The target is a gammaproteobacterial protein of the lysophospholipid acyltransferase family, possibly a single domain of it.

Target sequence: MWWLKITLNIKFNVIGKENIPNEASVIVSNHQSTWETLGFQTIFPHQTWVLKQELQWIPIFGWGLSLLKPITIDRGEKLKAIKKVIKQGSARIKEGIYVVVFPEGTRQPYTQLGEYQSGGMAIAKKTGCSIIPVYHNAGKLWPKGSFIKQPGTITVVIGVAIKPTGKNASTLTKEVREWTLSMQQKYQ

Starting binder, a 65-residue minibinder: SRRRRIFRRFIRALLRSIRIVRRNPSRRSYRDLLIVLISLAEFISEDRGSRLGRFFKRPLDDLGV

Here is the predicted structure of the unmutated complex.
């Protein structure tokens, strides 16, 4: 499994690590690569993600996924999926587990930032927990669909945590996306 | 075939990682489990000619809401 060693040997620099709250929060990150899911394990405390529910039905693979305490959705019904994300995500926050969301819904080229969906911000509204905006440029070194990785250092920027009080999910989503876009313009 | 041998190695690594997490839950055992899960999903998704390969491709792309 030497390719796992190569993946783990990708260097990264973290700016703003002091901005991570001590309390479980929603981490809202752009999505460019497979790397960020792995890199975030060394950066943030105990965390979980949103996954397709049917992945848990696959023998052995689903057993491993279940140990991660994932938030599971059925992508066939968007309104039901949003409600389930809010319910399960809120439960994970109350358990002291950070919740990572990638609001673009799919990995993007490192030169782009997709539209942000609001599910993660809605979790924060329900629980009162902070929102941690995160930008990274991992797709520059390890883009979607590529087996070939380029040498270099990934930059991860952690913004000042945002309190959800007094703002609706749409406003919070725009605020996080605008911050992320400004970081992309600076660090891509 | 070589592909089947690689798949079996992934399954063995996954079962071992599950066992390790159950016995000693830690940031490292969690990370190792996640690495195996992601690696297996990427390996399976390369099989575009099968329903299983197509089934796995979308989950890696659809982690956001």
């Amino acid at each position: 499994m030497w390719w796992l060693k190569i993946t783990l040997n990708i260097k990264f620099n973290v700016i703003g690590k002091e901005n991570i709250p001590n309390e479980a929060s929603v981490i809202v990150s752009n999505h460019q690569s497979t790397w960020e899911t792995l890199g975030f394990q060394t950066i943030f405390p105990h965390q979980t993600w949103v996954l397709k529910q049917e992945l848990q039905w696959i023998p052995i693979f689903g057993w491993g996924l279940s140990l991660l305490k994932p938030i599971t959705i059925d992508r066939g019904e968007k309104l039901k999926a949003i409600k389930k994300v809010i319910k399960q995500g809120s439960a994970r926050i109350k358990e002291g587990i950070y919740v990572v969301v990638f609001p673009e819904g799919t990995r993007q080229p490192y030169t782009q930032l997709g539209e942000y969906q609001s599910g993660g911000m809605a979790i924060a509204k329900k629980t009162g927990c902070s929102i941690i905006p995160v930008y990274h440029n991992a797709g520059k070194l390890w883009p979607k669909g590529s087996f070939i990785k380029q040498p270099g250092t990934i930059t991860v920027v952690i913004g000042v945590a945002i309190k959800p009080t007094g703002k609706n999910a749409s406003t919070l989503t725009k605020e996080v996306r605008e911050w992320t876009l400004s970081m992309q313009q600076k660090y891509q | 075939s070589r592909r089947r041998r690689i798949f079996r190695r992934f399954i063995r690594a996954l079962l071992r990682s599950i066992r390790i997490v159950r016995r000693n839950p830690s940031r490292r055992s969690y990370r190792d489990l996640l690495i195996v899960l992601i690696s297996l999903a990427e390996f399976i998704s390369e099989d575009r000619g099968s329903r299983l390969g197509r089934f796995f491709k979308r989950p890696l792309d659809d982690l956001g809401v």

The target's site combines a hydrophobic stretch, including Ile58, Ile60, Phe61, Leu67 and Leu68, with a basic region around Lys52, Arg75, Arg107 and Lys144. All structures and binding effects here are predicted by computation, not measured in a laboratory. Each round edits the parent, the best binder so far, which stays in place unless outranked.

Problem: How do Leu14Ser in the binder's first helix and Asp61Glu in its fourth affect the ranking?

Solution: The design ranks worse. Leu14 packs against target Ile60 and Phe61, whereas the small, polar serine only grazes Ile60. Glu61 keeps the salt bridge to target Lys144 but loses the one to Arg107 and a backbone hydrogen bond with Thr106. Either edit could be responsible.

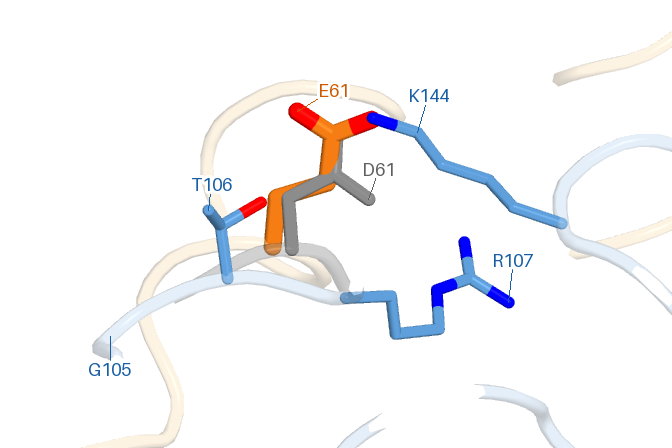
Asp61Glu near target Thr106, Arg107 and Lys144, with the old side chain gray, the new one orange and target residues blue. Dashes in these pictures mark polar contacts in a single prediction; the text goes by what most predictions agree on, which may be fewer bonds.

Problem: What follows from Ala13Phe in the first helix and Arg58Leu in a loop?

Solution: Predicted affinity is about the same. Phe13 reaches target Met1 and Trp3, which alanine does not, and Leu58 removes a positive charge near target Lys52 without forming a steady contact. These apparent gains bring no net benefit.

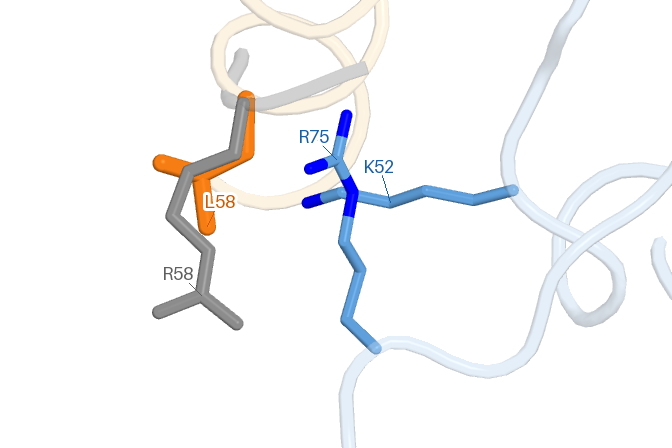
Arg58Leu near target Lys52 and Arg75.

Problem: How does Ala13Ile fare with Arg31Thr in the second helix?

Solution: The ranking hardly moves. Neither alanine nor isoleucine at 13 touches the target steadily, and threonine packs against target Gln41 as arginine does.

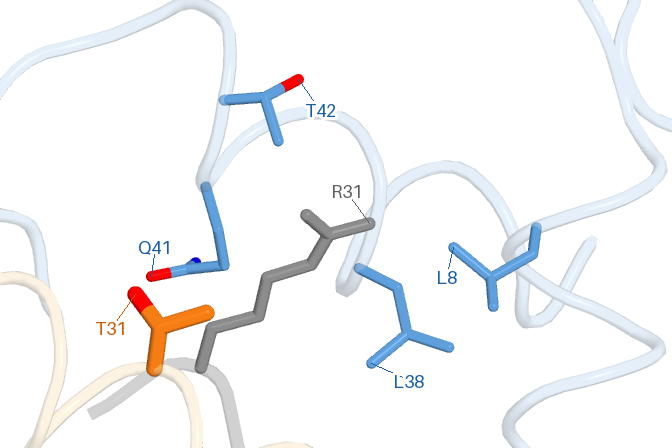
Arg31Thr near target Leu38, Gln41 and Thr42.

Problem: What do Leu37Phe in the second helix and Asp62Met in the fourth do?

Solution: They are strongly disfavored by the calculation, which cannot place this binder reliably. In the parent, Leu37 nestles among target Phe61, Gly64, Leu65 and Leu68, and Asp62 forms a salt bridge with target Arg75. Crowding by the ring or loss of the charge may be responsible.

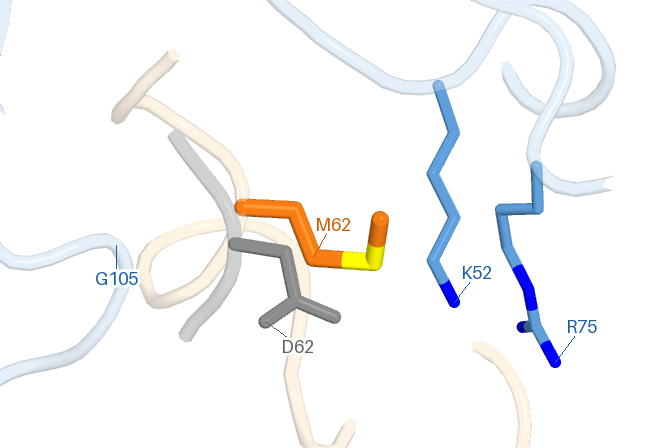
Asp62Met near target Lys52 and Arg75.

Problem: How do Arg22Asn in the first helix and Asp61His compare with the parent?

Solution: They rank about level with it. Asn22 retains little of arginine's contact with target Leu67. His61 trades aspartate's salt bridges for packing against target His31 and Thr37 and a hydrogen bond to Thr37, which may compensate.

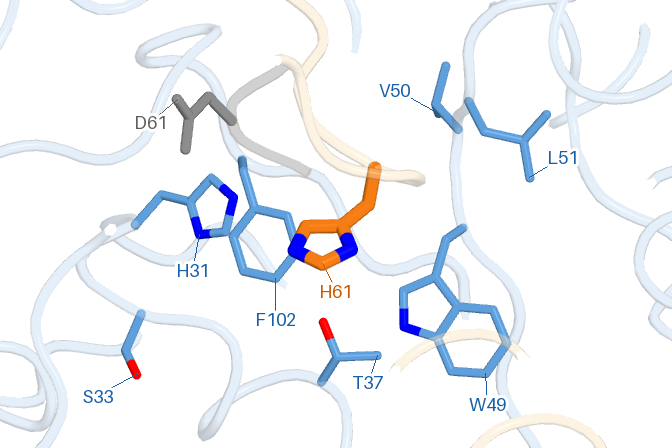
Asp61His near target His31 and Thr37, with the old binder laid onto the new pose.

Problem: What happens with Phe10Leu in the first helix and Val65Phe at the C-terminus?

Solution: The calculation has no clear preference. Position 10 moves from target Trp3 to Met1, while position 65 exchanges packing against target Val50 and Val85 for a backbone hydrogen bond to Arg107. Both seem adaptable.

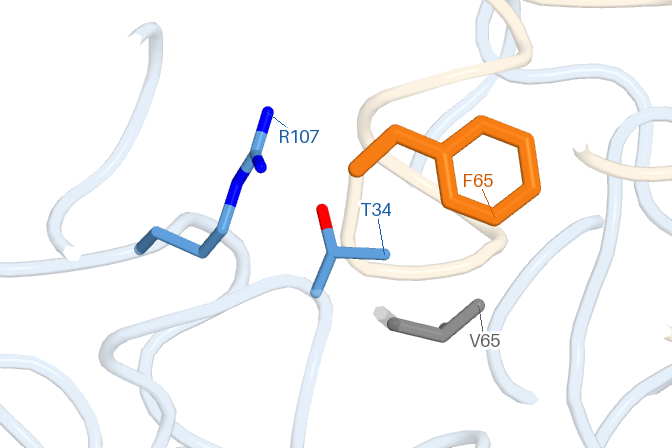
Val65Phe near target Thr34 and Arg107, with the old binder laid onto the new pose.

Problem: What is the effect of Tyr30Arg in the second helix and Phe55Leu in the third?

Solution: The design ranks better and becomes the parent. Arg30's long side chain preserves tyrosine's packing against target His46 and Leu68. Binder Leu55 keeps target Glu54 and Ile58, adding contact with target Leu55 and a backbone hydrogen bond to Lys52. The smaller residue may let the backbone settle closer, though neither edit is tested alone.

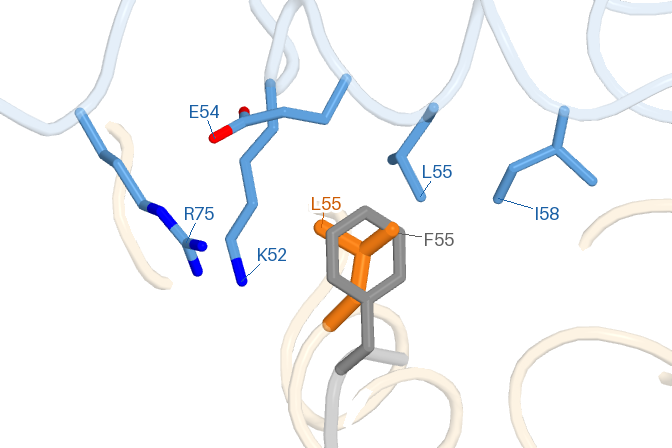
Phe55Leu near target Lys52, Glu54, Leu55 and Ile58.

Problem: How do Arg27Gln and Ile35Thr, both in the second helix, fare?

Solution: Predicted affinity is essentially unchanged. Arg27 hydrogen-bonds to the target backbone at Gln41 and Thr42, and glutamine does so at Gln41 and Phe44, suggesting that a neutral donor suffices. Thr35 touches target Leu4 in place of isoleucine's partners, Trp3 and Leu38.

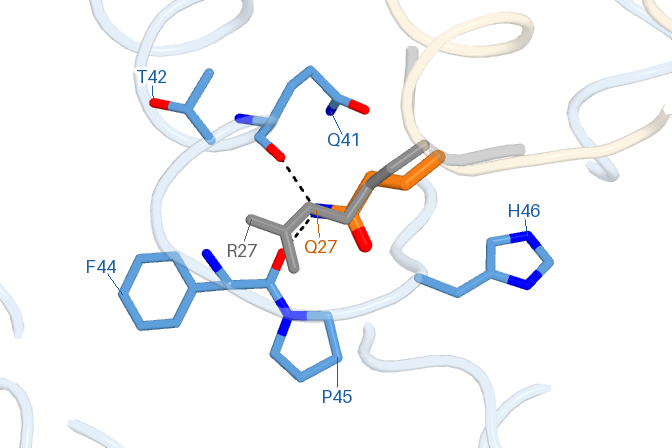
Arg27Gln near target Gln41, Thr42 and Phe44.

Problem: What comes of Arg30Val and Ala41Val in the same helix?

Solution: The design ranks far worse. Short Val30 loses target His46 and only brushes Leu68. Val41 meets target Phe61 just as alanine does. Lost reach at 30 is a plausible cause, as is valine's poor fit in helices at either position.

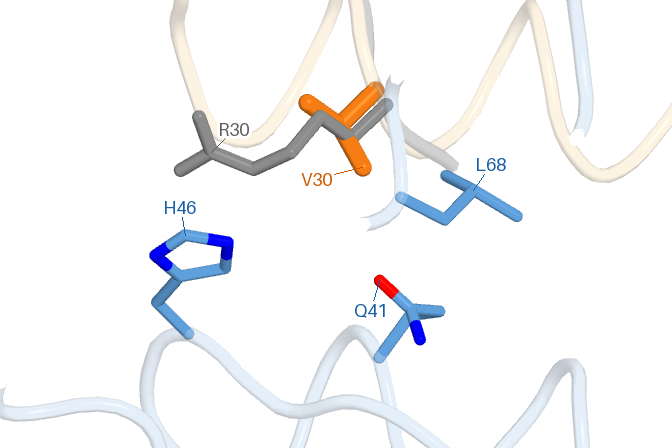
Arg30Val near target Gln41, His46 and Leu68.

Problem: How do Arg58Asp and Leu60Glu, at the approach to and within the fourth helix, change things?

Solution: Predicted affinity is higher, and both edits enter the parent. The pose shifts. Arg58, which hydrogen-bonds to target Thr106 but lies near the like-charged Lys144, gives way to an aspartate paired with Arg107. Glu60 replaces leucine's packing against target Thr37 with a hydrogen bond to Thr34 and another salt bridge to Arg107. Together, the acids appear to complement this basic region.

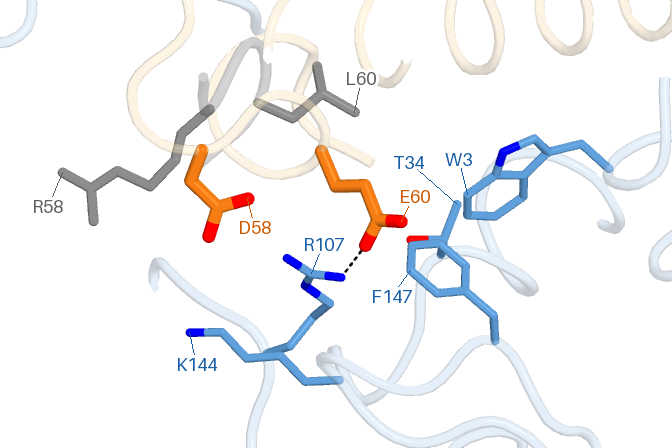
Leu60Glu and Arg58Asp near target Thr34, Arg107 and Lys144, with the old binder laid onto the new pose.

Problem: What do the loop edit Phe56Asp and Glu60His produce?

Solution: Predicted affinity is far lower, and the pose shifts. Phe56 covers target Leu55, Ile58 and Phe61, a greasy surface that aspartate abandons. His60 packs against target Trp49 and Phe102, giving up Thr34 and Arg107. Both losses may contribute.

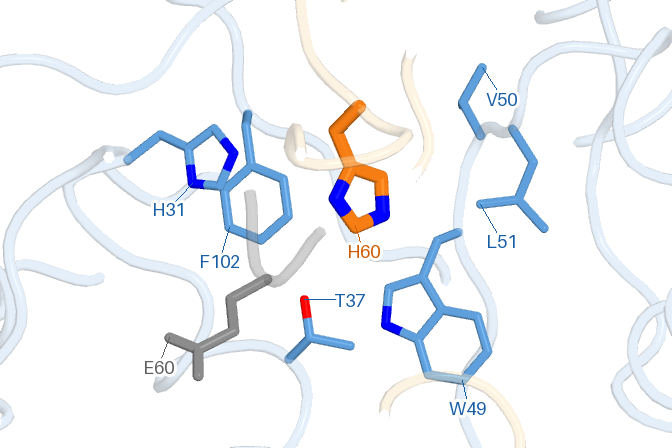
Glu60His near target Trp49 and Phe102, with the old binder laid onto the new pose.

Problem: How does the binder respond to Glu60Ala and Val65Pro?

Solution: It ranks worse. Ala60 touches target Thr34 but cannot form glutamate's hydrogen bond or salt bridge. Position 65 moves from target Thr34 and Thr37 to Trp49, Val101 and Phe102. Losing the acid probably matters, although proline may share the cost.

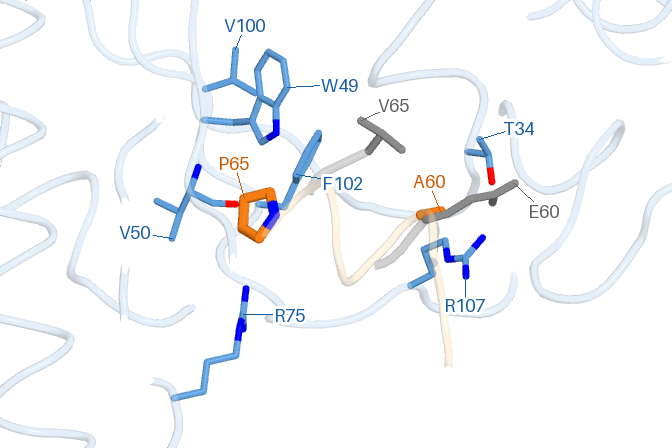
Val65Pro and Glu60Ala near target Thr34, Trp49, Phe102 and Arg107, with the old binder laid onto the new pose.

Problem: What is the result of Arg30Glu with Ala41Lys?

Solution: The calculation disfavors the pair, and the pose shifts. Glu30 keeps arginine's hydrogen bond to target His46 and contact with Leu68, but no longer packs against the histidine. Lys41 still meets target Phe61 while bringing a positive charge near Arg107, a likely source of repulsion.

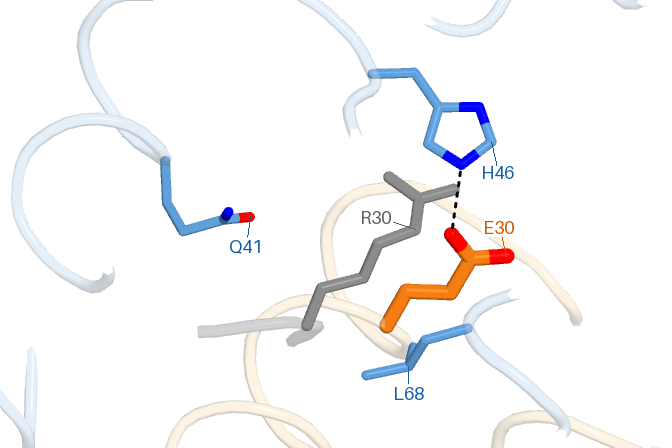
Arg30Glu near target Gln41, His46 and Leu68.

Problem: How do Leu14Ile and Leu34Ile, in the first and second helices, rank?

Solution: They roughly tie with the parent. Ile14 loosens the contact with target Ile60, though binder Ile11 now packs there. Ile34 retains target Leu38, Trp49 and Leu68 and adds Gln41, so a similar hydrophobic shape seems sufficient.

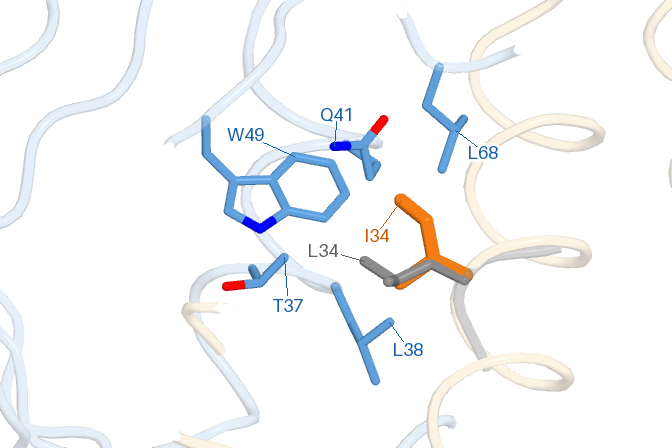
Leu34Ile near target Leu38, Gln41, Trp49 and Leu68.

Problem: What happens when Leu37Phe accompanies Gly64Ala in the binder's tail?

Solution: The design ranks far worse, with a shifted pose. Phe37 keeps target Phe61, Gly64 and Leu65 and adds Leu68, but binder Ala41 loses its contact with Phe61. Position 64 moves from glancing contacts around target Trp49 and Phe102 to Pro103 and Gln117. Both designs containing Phe37 fall sharply, suggesting the ring is too bulky, though each carries another edit.

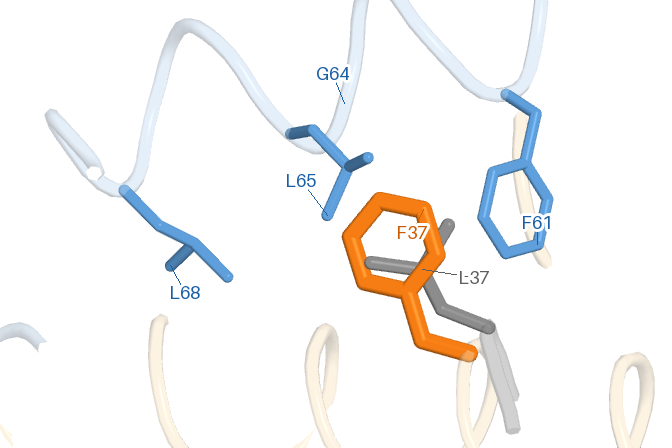
Leu37Phe near target Phe61, Gly64, Leu65 and Leu68.

Problem: What do Leu15Trp in the first helix and Leu33Ile in the second do?

Solution: Predicted affinity stays about level. Trp15 keeps target Ile60 and gains Trp63, which binder Ile18 loses. Ile33 holds target Gly64 and Leu68 but lets go of Leu67. The gains and losses may cancel.

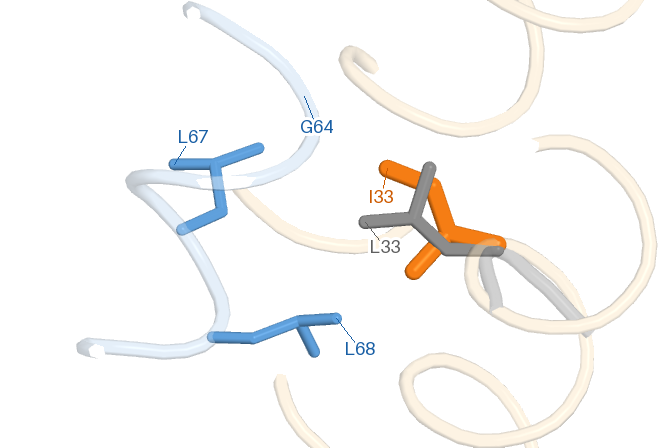
Leu33Ile near target Gly64, Leu67 and Leu68.

The best design carries Tyr30Arg, Phe55Leu, Arg58Asp and Leu60Glu. It ranks far better than the start, and its interface is predicted with confidence.

Final sequence: SRRRRIFRRFIRALLRSIRIVRRNPSRRSRRDLLIVLISLAEFISEDRGSRLGRLFKDPEDDLGV

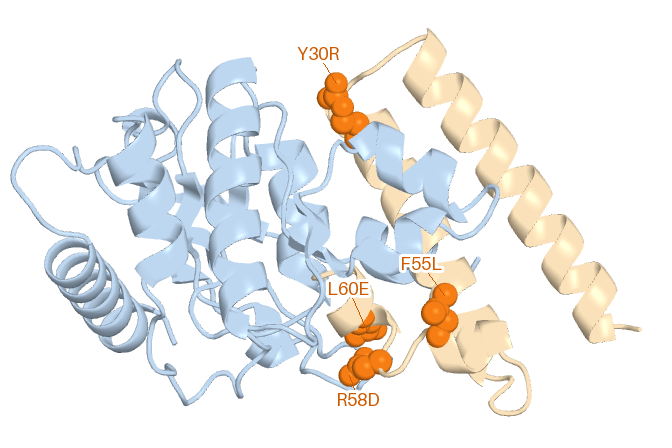
The final complex, with the target pale blue, the binder pale orange and side chains that differ from the start as orange spheres.

Because edits come in pairs, preferences at single positions are inferences. The predictions favor hydrophobic side chains at binder positions 14, 15, 18, 33, 34, 37, 40 and 56, covering the target's surface from Trp49 to Leu68. They favor leucine at 37 and 55, a small alanine at 41, and a long arginine at 30 to reach target His46 and Leu68. Facing target Arg107, they favor acids at binder positions 58 and 60, with Asp61 also reaching target Lys144. Binder positions 10, 13, 22, 27, 31 and 35 appear more forgiving.

The predictions argue against a ring at binder position 37, valine or lysine at 41, valine or glutamate at 30, small polar residues at 14 or 56, and removal of the acid at 60.